# Side-chain substitutions in a minibinder against a bacterial lysozyme

Target lysozyme: MGYGYLIPKNEWDIYKNGITKEIAEELFLRKVPRFQENVQSKIKVDINQNQFDALVLLCYNIGEGNFNSSSVLKLVNGGSAPVYGNNIDNAWLAWNKSQGKVMQGIIKRRKCELNVYHKGVYEKW

Starting 84-residue minibinder: MTREEIINIYLELEAEIDKAQEKALNDAKAAFPDLSSFDPVMMAILGKIIYIFDGIKQALYSLFLYLLEKQKKEEEKKNGGGNN

Co-folded model of the target and the binder:
Amino acid sequence: MGYGYLIPKNEWDIYKNGITKEIAEELFLRKVPRFQENVQSKIKVDINQNQFDALVLLCYNIGEGNFNSSSVLKLVNGGSAPVYGNNIDNAWLAWNKSQGKVMQGIIKRRKCELNVYHKGVYEKW
Amino acid sequence: MTREEIINIYLELEAEIDKAQEKALNDAKAAFPDLSSFDPVMMAILGKIIYIFDGIKQALYSLFLYLLEKQKKEEEKKNGGGNN
């Protein structure tokens, strides 16, 4: 299995009873096929499995709507994103906020996703 | 409601919210065809749409966790005979 799973956010103390983590993992597993189908339908170029897996993880975390309109997807498909210097890492790392705030835990997650994308290294964050 | 019913309703509602977000993003792009996706005005519009829908989904998730916790307590009362 090439996919990581979501770790609960900074609100752990409210939901830290095992049920929240278990439910998050169950929801992830139930939703994975949906996000795989979405990413497959939007990619217009040949990519390898670790690139596909990383894109699925990003799509799952930011949502299909965000992913489908993203500069990441545009760059993967050979388009341009001049605001990010046509650099996929910059476009990917721009997805770094929760509730309007930049979060270091999300940045770490993006970096782990990029390691999957570029290197095929599957690490948990 | 059963645990499975709560989960399935959540997944269905989240999927409908995701469809509405995709439509809103596409409608915004269609409304300003002279703006590229990377124009600062377009990026601000799309970012606001994303922010609003993220808030809606967070509210749905909070309700979902509340319903699961309530359902878990009802099952514990039935199985454990808690108040009997």
């Amino acid at each position: 299995m090439g996919y990581g799973y979501l770790i609960p956010k900074n609100e752990w103390d409210i939901y830290k009873n095992g049920i929240t983590k278990e439910i998050a993992e169950e929801l992830f597993l139930r939703k994975v096929p949906r996000f795989q189908e979405n990413v497959q339908s939007k990619i217009k170029v040949d990519i390898n499995q670790n690139q596909f897996d990383a894109l699925v993880l990003l799509c799952y975390n930011i949502g299909e709507g965000n992913f489908n309109s993203s500069s990441v997807l545009k760059l993967v498909n050979g388009g341009s994103a001049p605001v990010y210097g046509n650099n996929i890492d910059n476009a990917w790392l721009a997805w770094n906020k929760s509730q309007g705030k930049v979060m270091q835990g999300i940045i770490k997650r993006r970096k782990c996703e990029l390691n999957v994308y570029h290197k095929g290294v599957y690490e948990k964050w | 409601m059963t645990r499975e019913e709560i989960i399935n309703i959540y997944l269905e509602l989240e999927a409908e919210i995701d469809k509405a977000q995709e439509k809103a993003l596409n409608d915004a792009k269609a409304a300003f065809p002279d703006l590229s996706s990377f124009d600062p005005v377009m990026m601000a519009i799309l970012g606001k749409i994303i922010y609003i829908f993220d808030g809606i989904k967070q509210a749905l998730y909070s309700l979902f966790l509340y319903l699961l916790e309530k359902q878990k307590k009802e099952e514990e009362k039935k199985n454990g005979g808690g108040n009997n």

The binder's first helix lies along a target helix bearing Leu27 and the basic residues Arg30, Lys31 and Arg34. Its second helix reaches target Ile23, and the connecting loop meets target Val83.

All structures and binding outcomes here are computational predictions, not measured results. Each candidate is compared with the working design, the best one up to that point.

## 1. D18E

Binder Asp18, in the first helix, forms a salt bridge with target Arg34. Lengthening it to glutamate is disfavored by the calculation. The candidate has no reliable pose, but the charge is conserved, which suggests that the reach of the side chain matters.

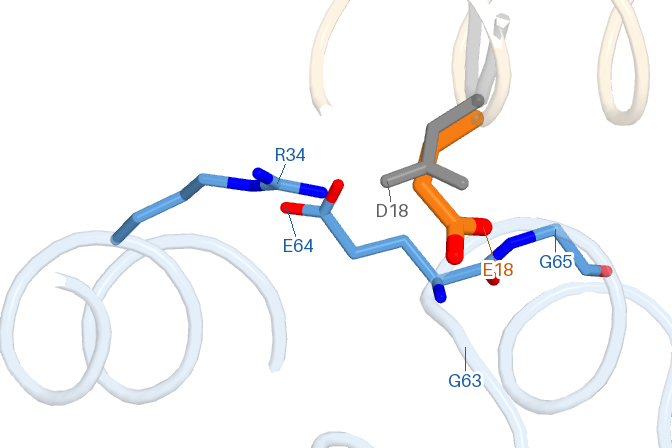
D18E laid onto the earlier pose near target Arg34 and Glu64, with the old side chain gray, the new one orange and target residues blue. These views use one predicted model apiece and draw its polar contacts as dashes; the text counts only contacts that most of the models share.

## 2. F64Y

In the second helix, binder Phe64 packs against target Ile23 and Leu27. The calculation strongly disfavors tyrosine here. No convincing complex emerges, possibly because the added hydroxyl lacks a polar partner among these aliphatic side chains.

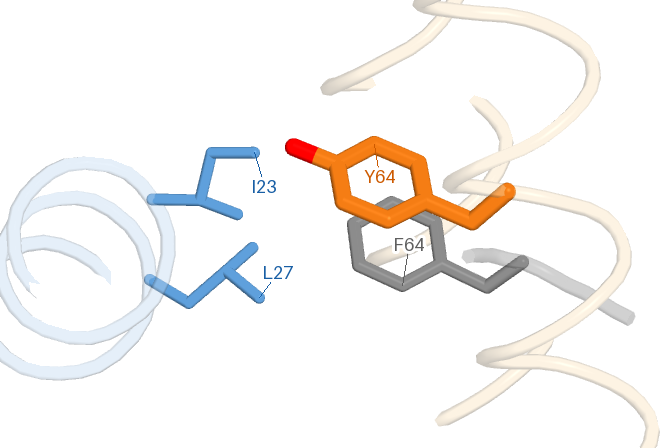
F64Y beside target Ile23 and Leu27.

## 3. E69T

Binder Glu69, also in the second helix, only grazes target Ile19. Threonine is disfavored, and the binder's placement becomes uncertain. So faint a contact does not explain the result, although a β-branched residue may suit the helix less well.

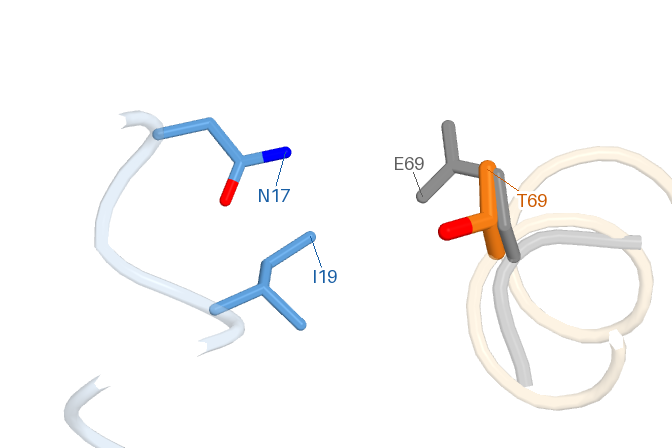
E69T laid onto the earlier pose near target Asn17 and Ile19.

## 4. Q21N

Binder Gln21, in the first helix, has no persistent target contact. Shortening it to asparagine is favored by the calculation, and Q21N enters the working design.

Asn21 hydrogen-bonds to target Asn66. Nearby, binder Glu22 now packs against target Gly65 and Asn68, and binder Leu25 against target Ser69. The shorter amide probably meets its partner at a distance that lets this stretch of helix settle onto the target.

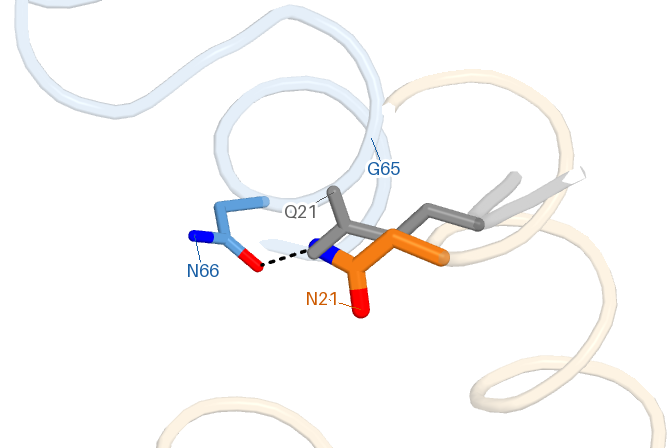
Q21N beside target Gly65 and Asn66.

## 5. N8D and S37D

Binder Asn8, in the first helix, brushes target Arg30, while binder Ser37, in the loop, brushes target Lys74. The candidate with both aspartates is favored, and the pair is carried forward.

Asp8 forms a salt bridge with Arg30, and Asp37 with Lys74. Placing carboxylates beside these basic groups plausibly accounts for the gain, though the share of each substitution is unknown.

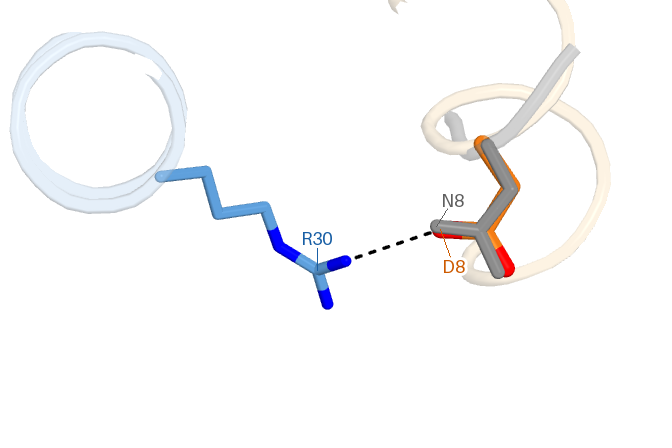
N8D beside target Arg30.

## 6. D18E

In the updated working design, binder Asp18 pairs with target Arg34, packs against Gly63 and lies near the like-charged Glu64. Glutamate is strongly disfavored in this background. The pose is again unresolved, consistent with an extra methylene moving the carboxylate out of a closely defined position.

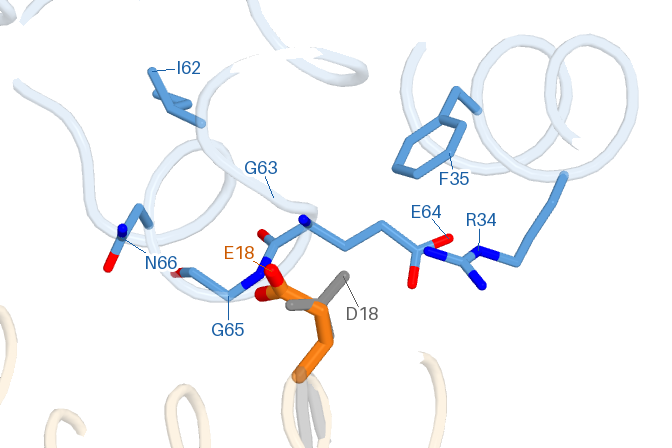
D18E laid onto the earlier pose near target Arg34, Gly63 and Glu64.

## 7. E22I and L25K

Binder Glu22 packs against target Gly65 and Asn68 and hydrogen-bonds to the latter, while binder Leu25 rests on target Ser69. The calculation strongly disfavors the double substitution.

Neither new side chain holds a lasting contact. The binder shifts, losing the hydrogen bond from its Asn21 to target Asn66 and the salt bridge from its Asp37 to target Lys74. Isoleucine cannot replace the glutamate's hydrogen bond, and lysine adds charge to a packing position, so either could be responsible.

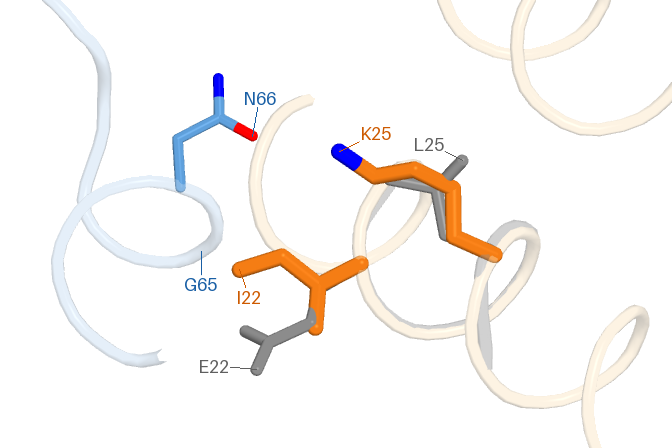
E22I and L25K near target Gly65 and Asn66, with the old binder laid onto the new pose.

## 8. E14D and D18E

Binder Glu14 forms salt bridges with target Lys31 and Arg34, and binder Asp18 shares Arg34. Exchanging the two acids is strongly disfavored, leaving no dependable pose. Net charge is unchanged, so geometry is the likely cause. D18E is unfavorable alone, and the effect of E14D cannot be separated from it.

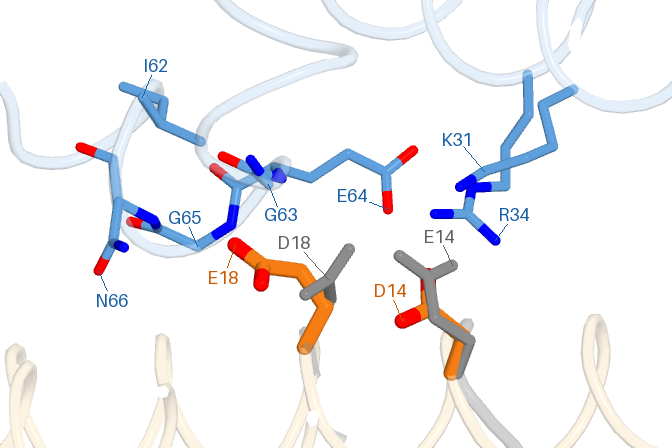
E14D and D18E laid onto the earlier pose near target Lys31, Arg34 and Glu64.

## 9. L68A

Binder Leu68, in the second helix, packs against target Ile23. Truncation to alanine is strongly disfavored by the calculation. The complex is no longer well defined, presumably because a methyl group leaves this hydrophobic contact unfilled.

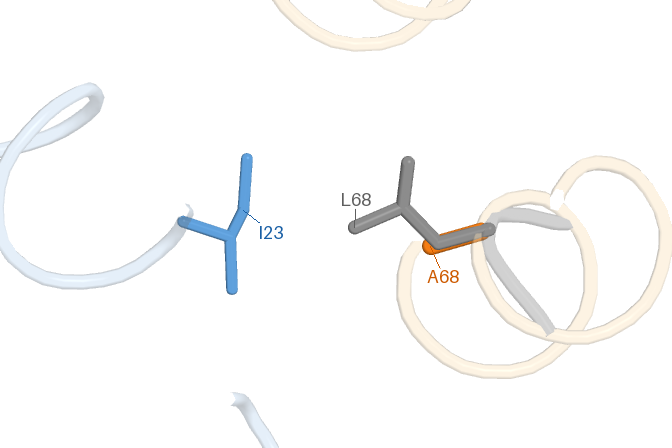
L68A laid onto the earlier pose beside target Ile23.

## 10. E22L and F38W

Binder Glu22 contacts target Gly65 and Asn68, and binder Phe38, in the loop, lies against target Ala81, Pro82 and Val83. The candidate is strongly disfavored and cannot be placed with confidence. Leucine removes a hydrogen-bonding group and the indole may be too bulky, but the two effects are not distinguished.

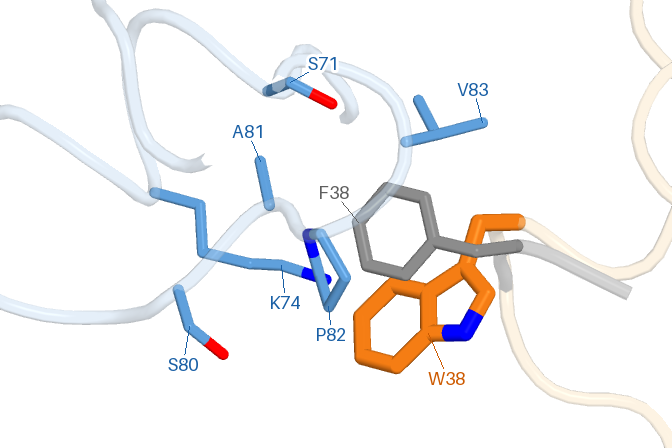
F38W near target Ala81, Pro82 and Val83.

## 11. F38M and Y51V

Binder Phe38 covers target Ala81, Pro82 and Val83, while binder Tyr51, in the second helix, packs against target Gln99 and Gly100. The calculation disfavors replacing these two rings.

Met38 retains the same partners, whereas Val51 only just reaches Gly100. Lost packing at position 51 is the more visible change, but the flexible methionine may also contribute.

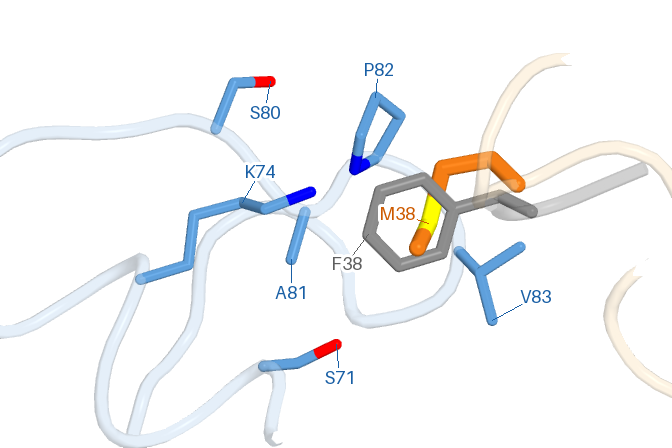
F38M near target Ala81, Pro82 and Val83.

## 12. D18S

Binder Asp18 sits against target Gly63, between Arg34 and Glu64. Serine is strongly disfavored. It makes only glancing contact with target Arg34, Glu64 and Gly65, and the salt bridge is gone. Any relief of repulsion from Glu64 appears too small to offset that loss.

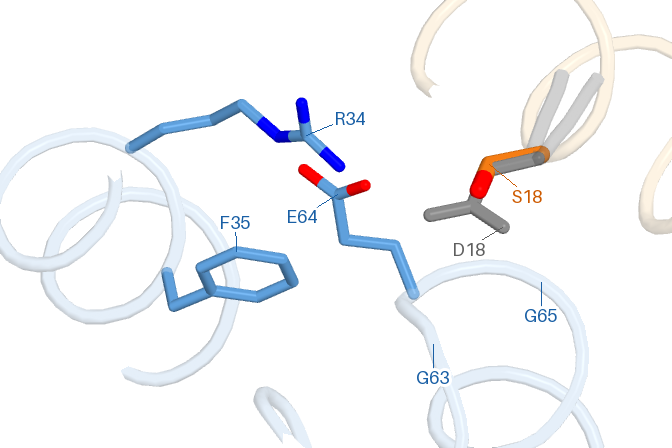
D18S near target Arg34, Glu64 and Gly65.

## 13. F38Y

The ring of binder Phe38 packs against target Ala81, Pro82 and Val83. Tyrosine is strongly favored by the calculation, and F38Y joins the working design.

Tyr38 preserves that packing and adds a hydrogen bond to target Ser71. The contrast with F64Y suggests that a hydroxyl helps where a polar partner lies at the edge of the hydrophobic patch.

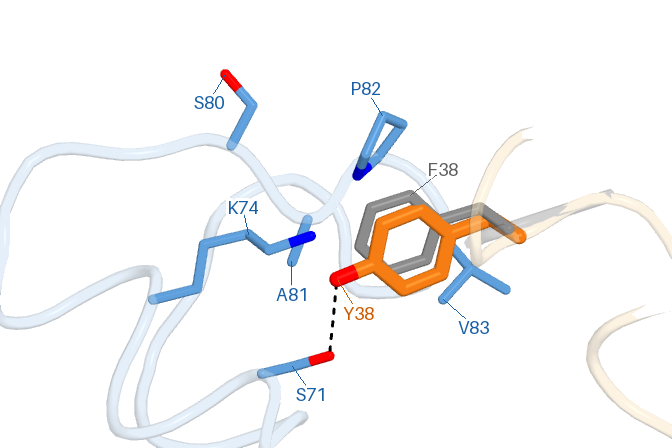
F38Y near target Ser71, Ala81, Pro82 and Val83.

## 14. D18H and E22Q

Binder Asp18 now hydrogen-bonds to the backbone of target Glu64 as well as pairing with Arg34. Binder Glu22 hydrogen-bonds to target Asn68. The calculation strongly disfavors this candidate and finds no trustworthy pose. Histidine cannot reproduce the salt bridge, which may be explanation enough, and the effect of E22Q remains unknown.

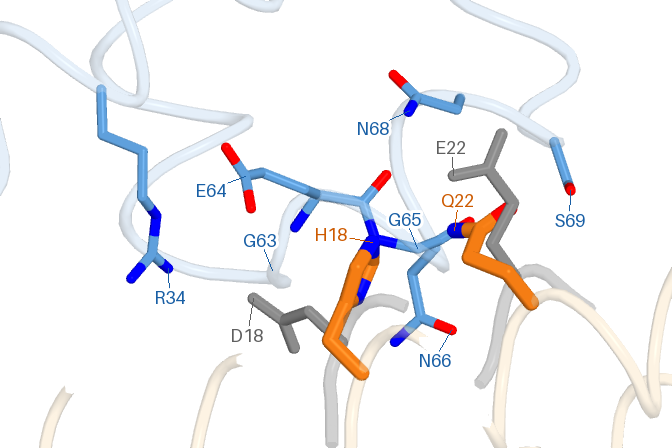
D18H and E22Q laid onto the earlier pose near target Arg34, Glu64 and Asn68.

## 15. D18E

With Tyr38 in place, binder Asp18 engages target Arg34, Gly63 and Glu64. Glutamate is disfavored here too.

This time the contacts can be examined. Glu18 hydrogen-bonds to the backbone of target Glu64 and Gly65 but loses Arg34, as does binder Ala15. Hydrogen bonds also appear from binder Lys29 to the target Ser69 backbone and from binder Tyr38 to target Lys74. These gains apparently do not compensate for the lost grip on Arg34.

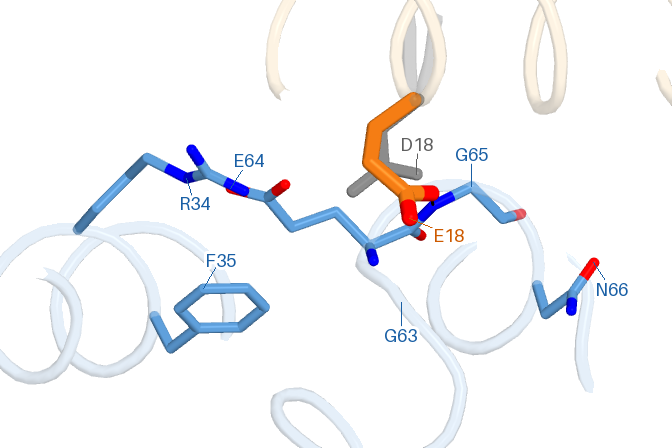
D18E near target Arg34, Glu64 and Gly65.

## 16. L11I and D18E

Binder Leu11, in the first helix, packs against target Leu27, Arg30 and Lys31, while binder Asp18 pairs with target Arg34. The combination is strongly disfavored.

Ile11 keeps the same partners, but Glu18 has no stable contact. The pose shifts, and binder Glu14 and Ala15 both lose target Arg34. This resembles the effect of D18E alone, although isoleucine may add to it.

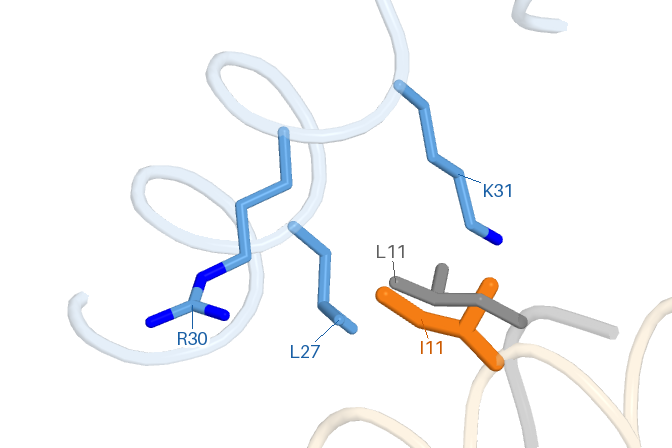
L11I beside target Leu27, Arg30 and Lys31.

## 17. E4D and Y38I

Binder Glu4 forms a salt bridge with target Arg30 near the like-charged Glu26. Binder Tyr38 hydrogen-bonds to target Ser71 and covers Ala81, Pro82 and Val83. The calculation strongly disfavors the pair.

Asp4 keeps the salt bridge, while Ile38 loses Ser71 and Ala81. Binder Phe64 and Leu68 also leave target Ile23, although binder Leu65 reaches target Ile19 and the binder Leu11 backbone hydrogen-bonds to target Arg34. Removal of the tyrosine is the likelier cause, but it is not isolated here.

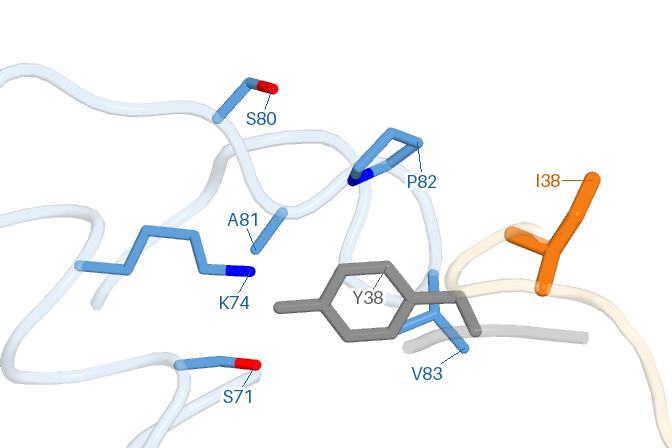
Y38I near target Ser71, Ala81, Pro82 and Val83.

## 18. L65Y

Binder Leu65, in the second helix, has no sustained target contact in the working design. The calculation is indifferent to tyrosine, and leucine is retained. The ring also finds no regular partner, as might be expected at the margin of an interface.

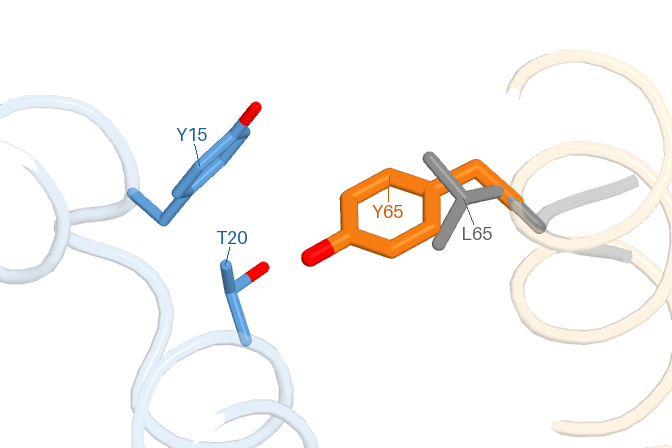
L65Y near target Tyr15 and Thr20.

## 19. L65Y and K77A

Neither Leu65 nor Lys77 of the binder's second helix consistently touches the target. The double substitution is neither favored nor disfavored, and the working design stands.

Ala77 stays clear of the target, while Tyr65 now packs against target Asn17, Gly18 and Ile19. Binder Gln58 and Tyr61 reach target Tyr15, and Tyr61 hydrogen-bonds to the Asn17 backbone. These peripheral contacts bring no evident gain in predicted binding.

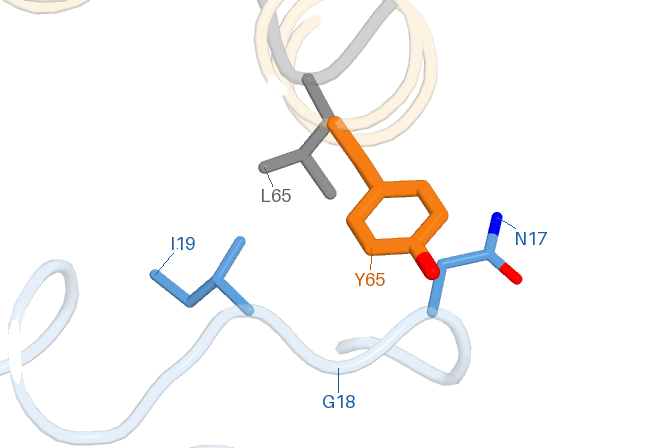
L65Y near target Asn17, Gly18 and Ile19.

## The final design

The best design overall is candidate 13, which carries N8D, Q21N, S37D and F38Y. It is strongly favored over the starting design, and its interface is predicted with confidence.

Final sequence: MTREEIIDIYLELEAEIDKANEKALNDAKAAFPDLSDYDPVMMAILGKIIYIFDGIKQALYSLFLYLLEKQKKEEEKKNGGGNN

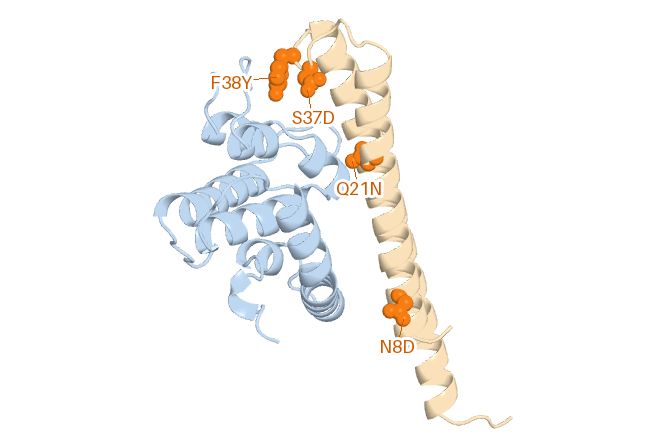
The final complex, with the target pale blue, the binder pale orange and the side chains that differ from the start as orange spheres.

## What the predictions favor against this target

The predictions favor acidic side chains facing the target's basic residues: binder Glu4 and Asp8 at Arg30, Glu14 at Lys31 and Arg34, Asp18 at Arg34, and Asp37 at Lys74. Position 18 appears to need both the charge and the short reach of aspartate, since glutamate and serine are each disfavored alone.

Target Ile23 and Leu27 call for large nonpolar partners, supplied by binder Phe64 and Leu68, with Tyr10 and Leu11 also covering Leu27. At binder position 38, tyrosine combines packing on target Ala81, Pro82 and Val83 with a hydrogen bond to Ser71. A short amide at position 21 suits target Asn66. Binder Glu22, Leu25 and Tyr51 are worth retaining, although they were changed only in combinations.

The calculations argue against a hydroxyl on the ring at position 64, truncation at 68, threonine at 69, and any substitution that releases target Arg34. Extra contacts around binder position 65 offer no predicted advantage.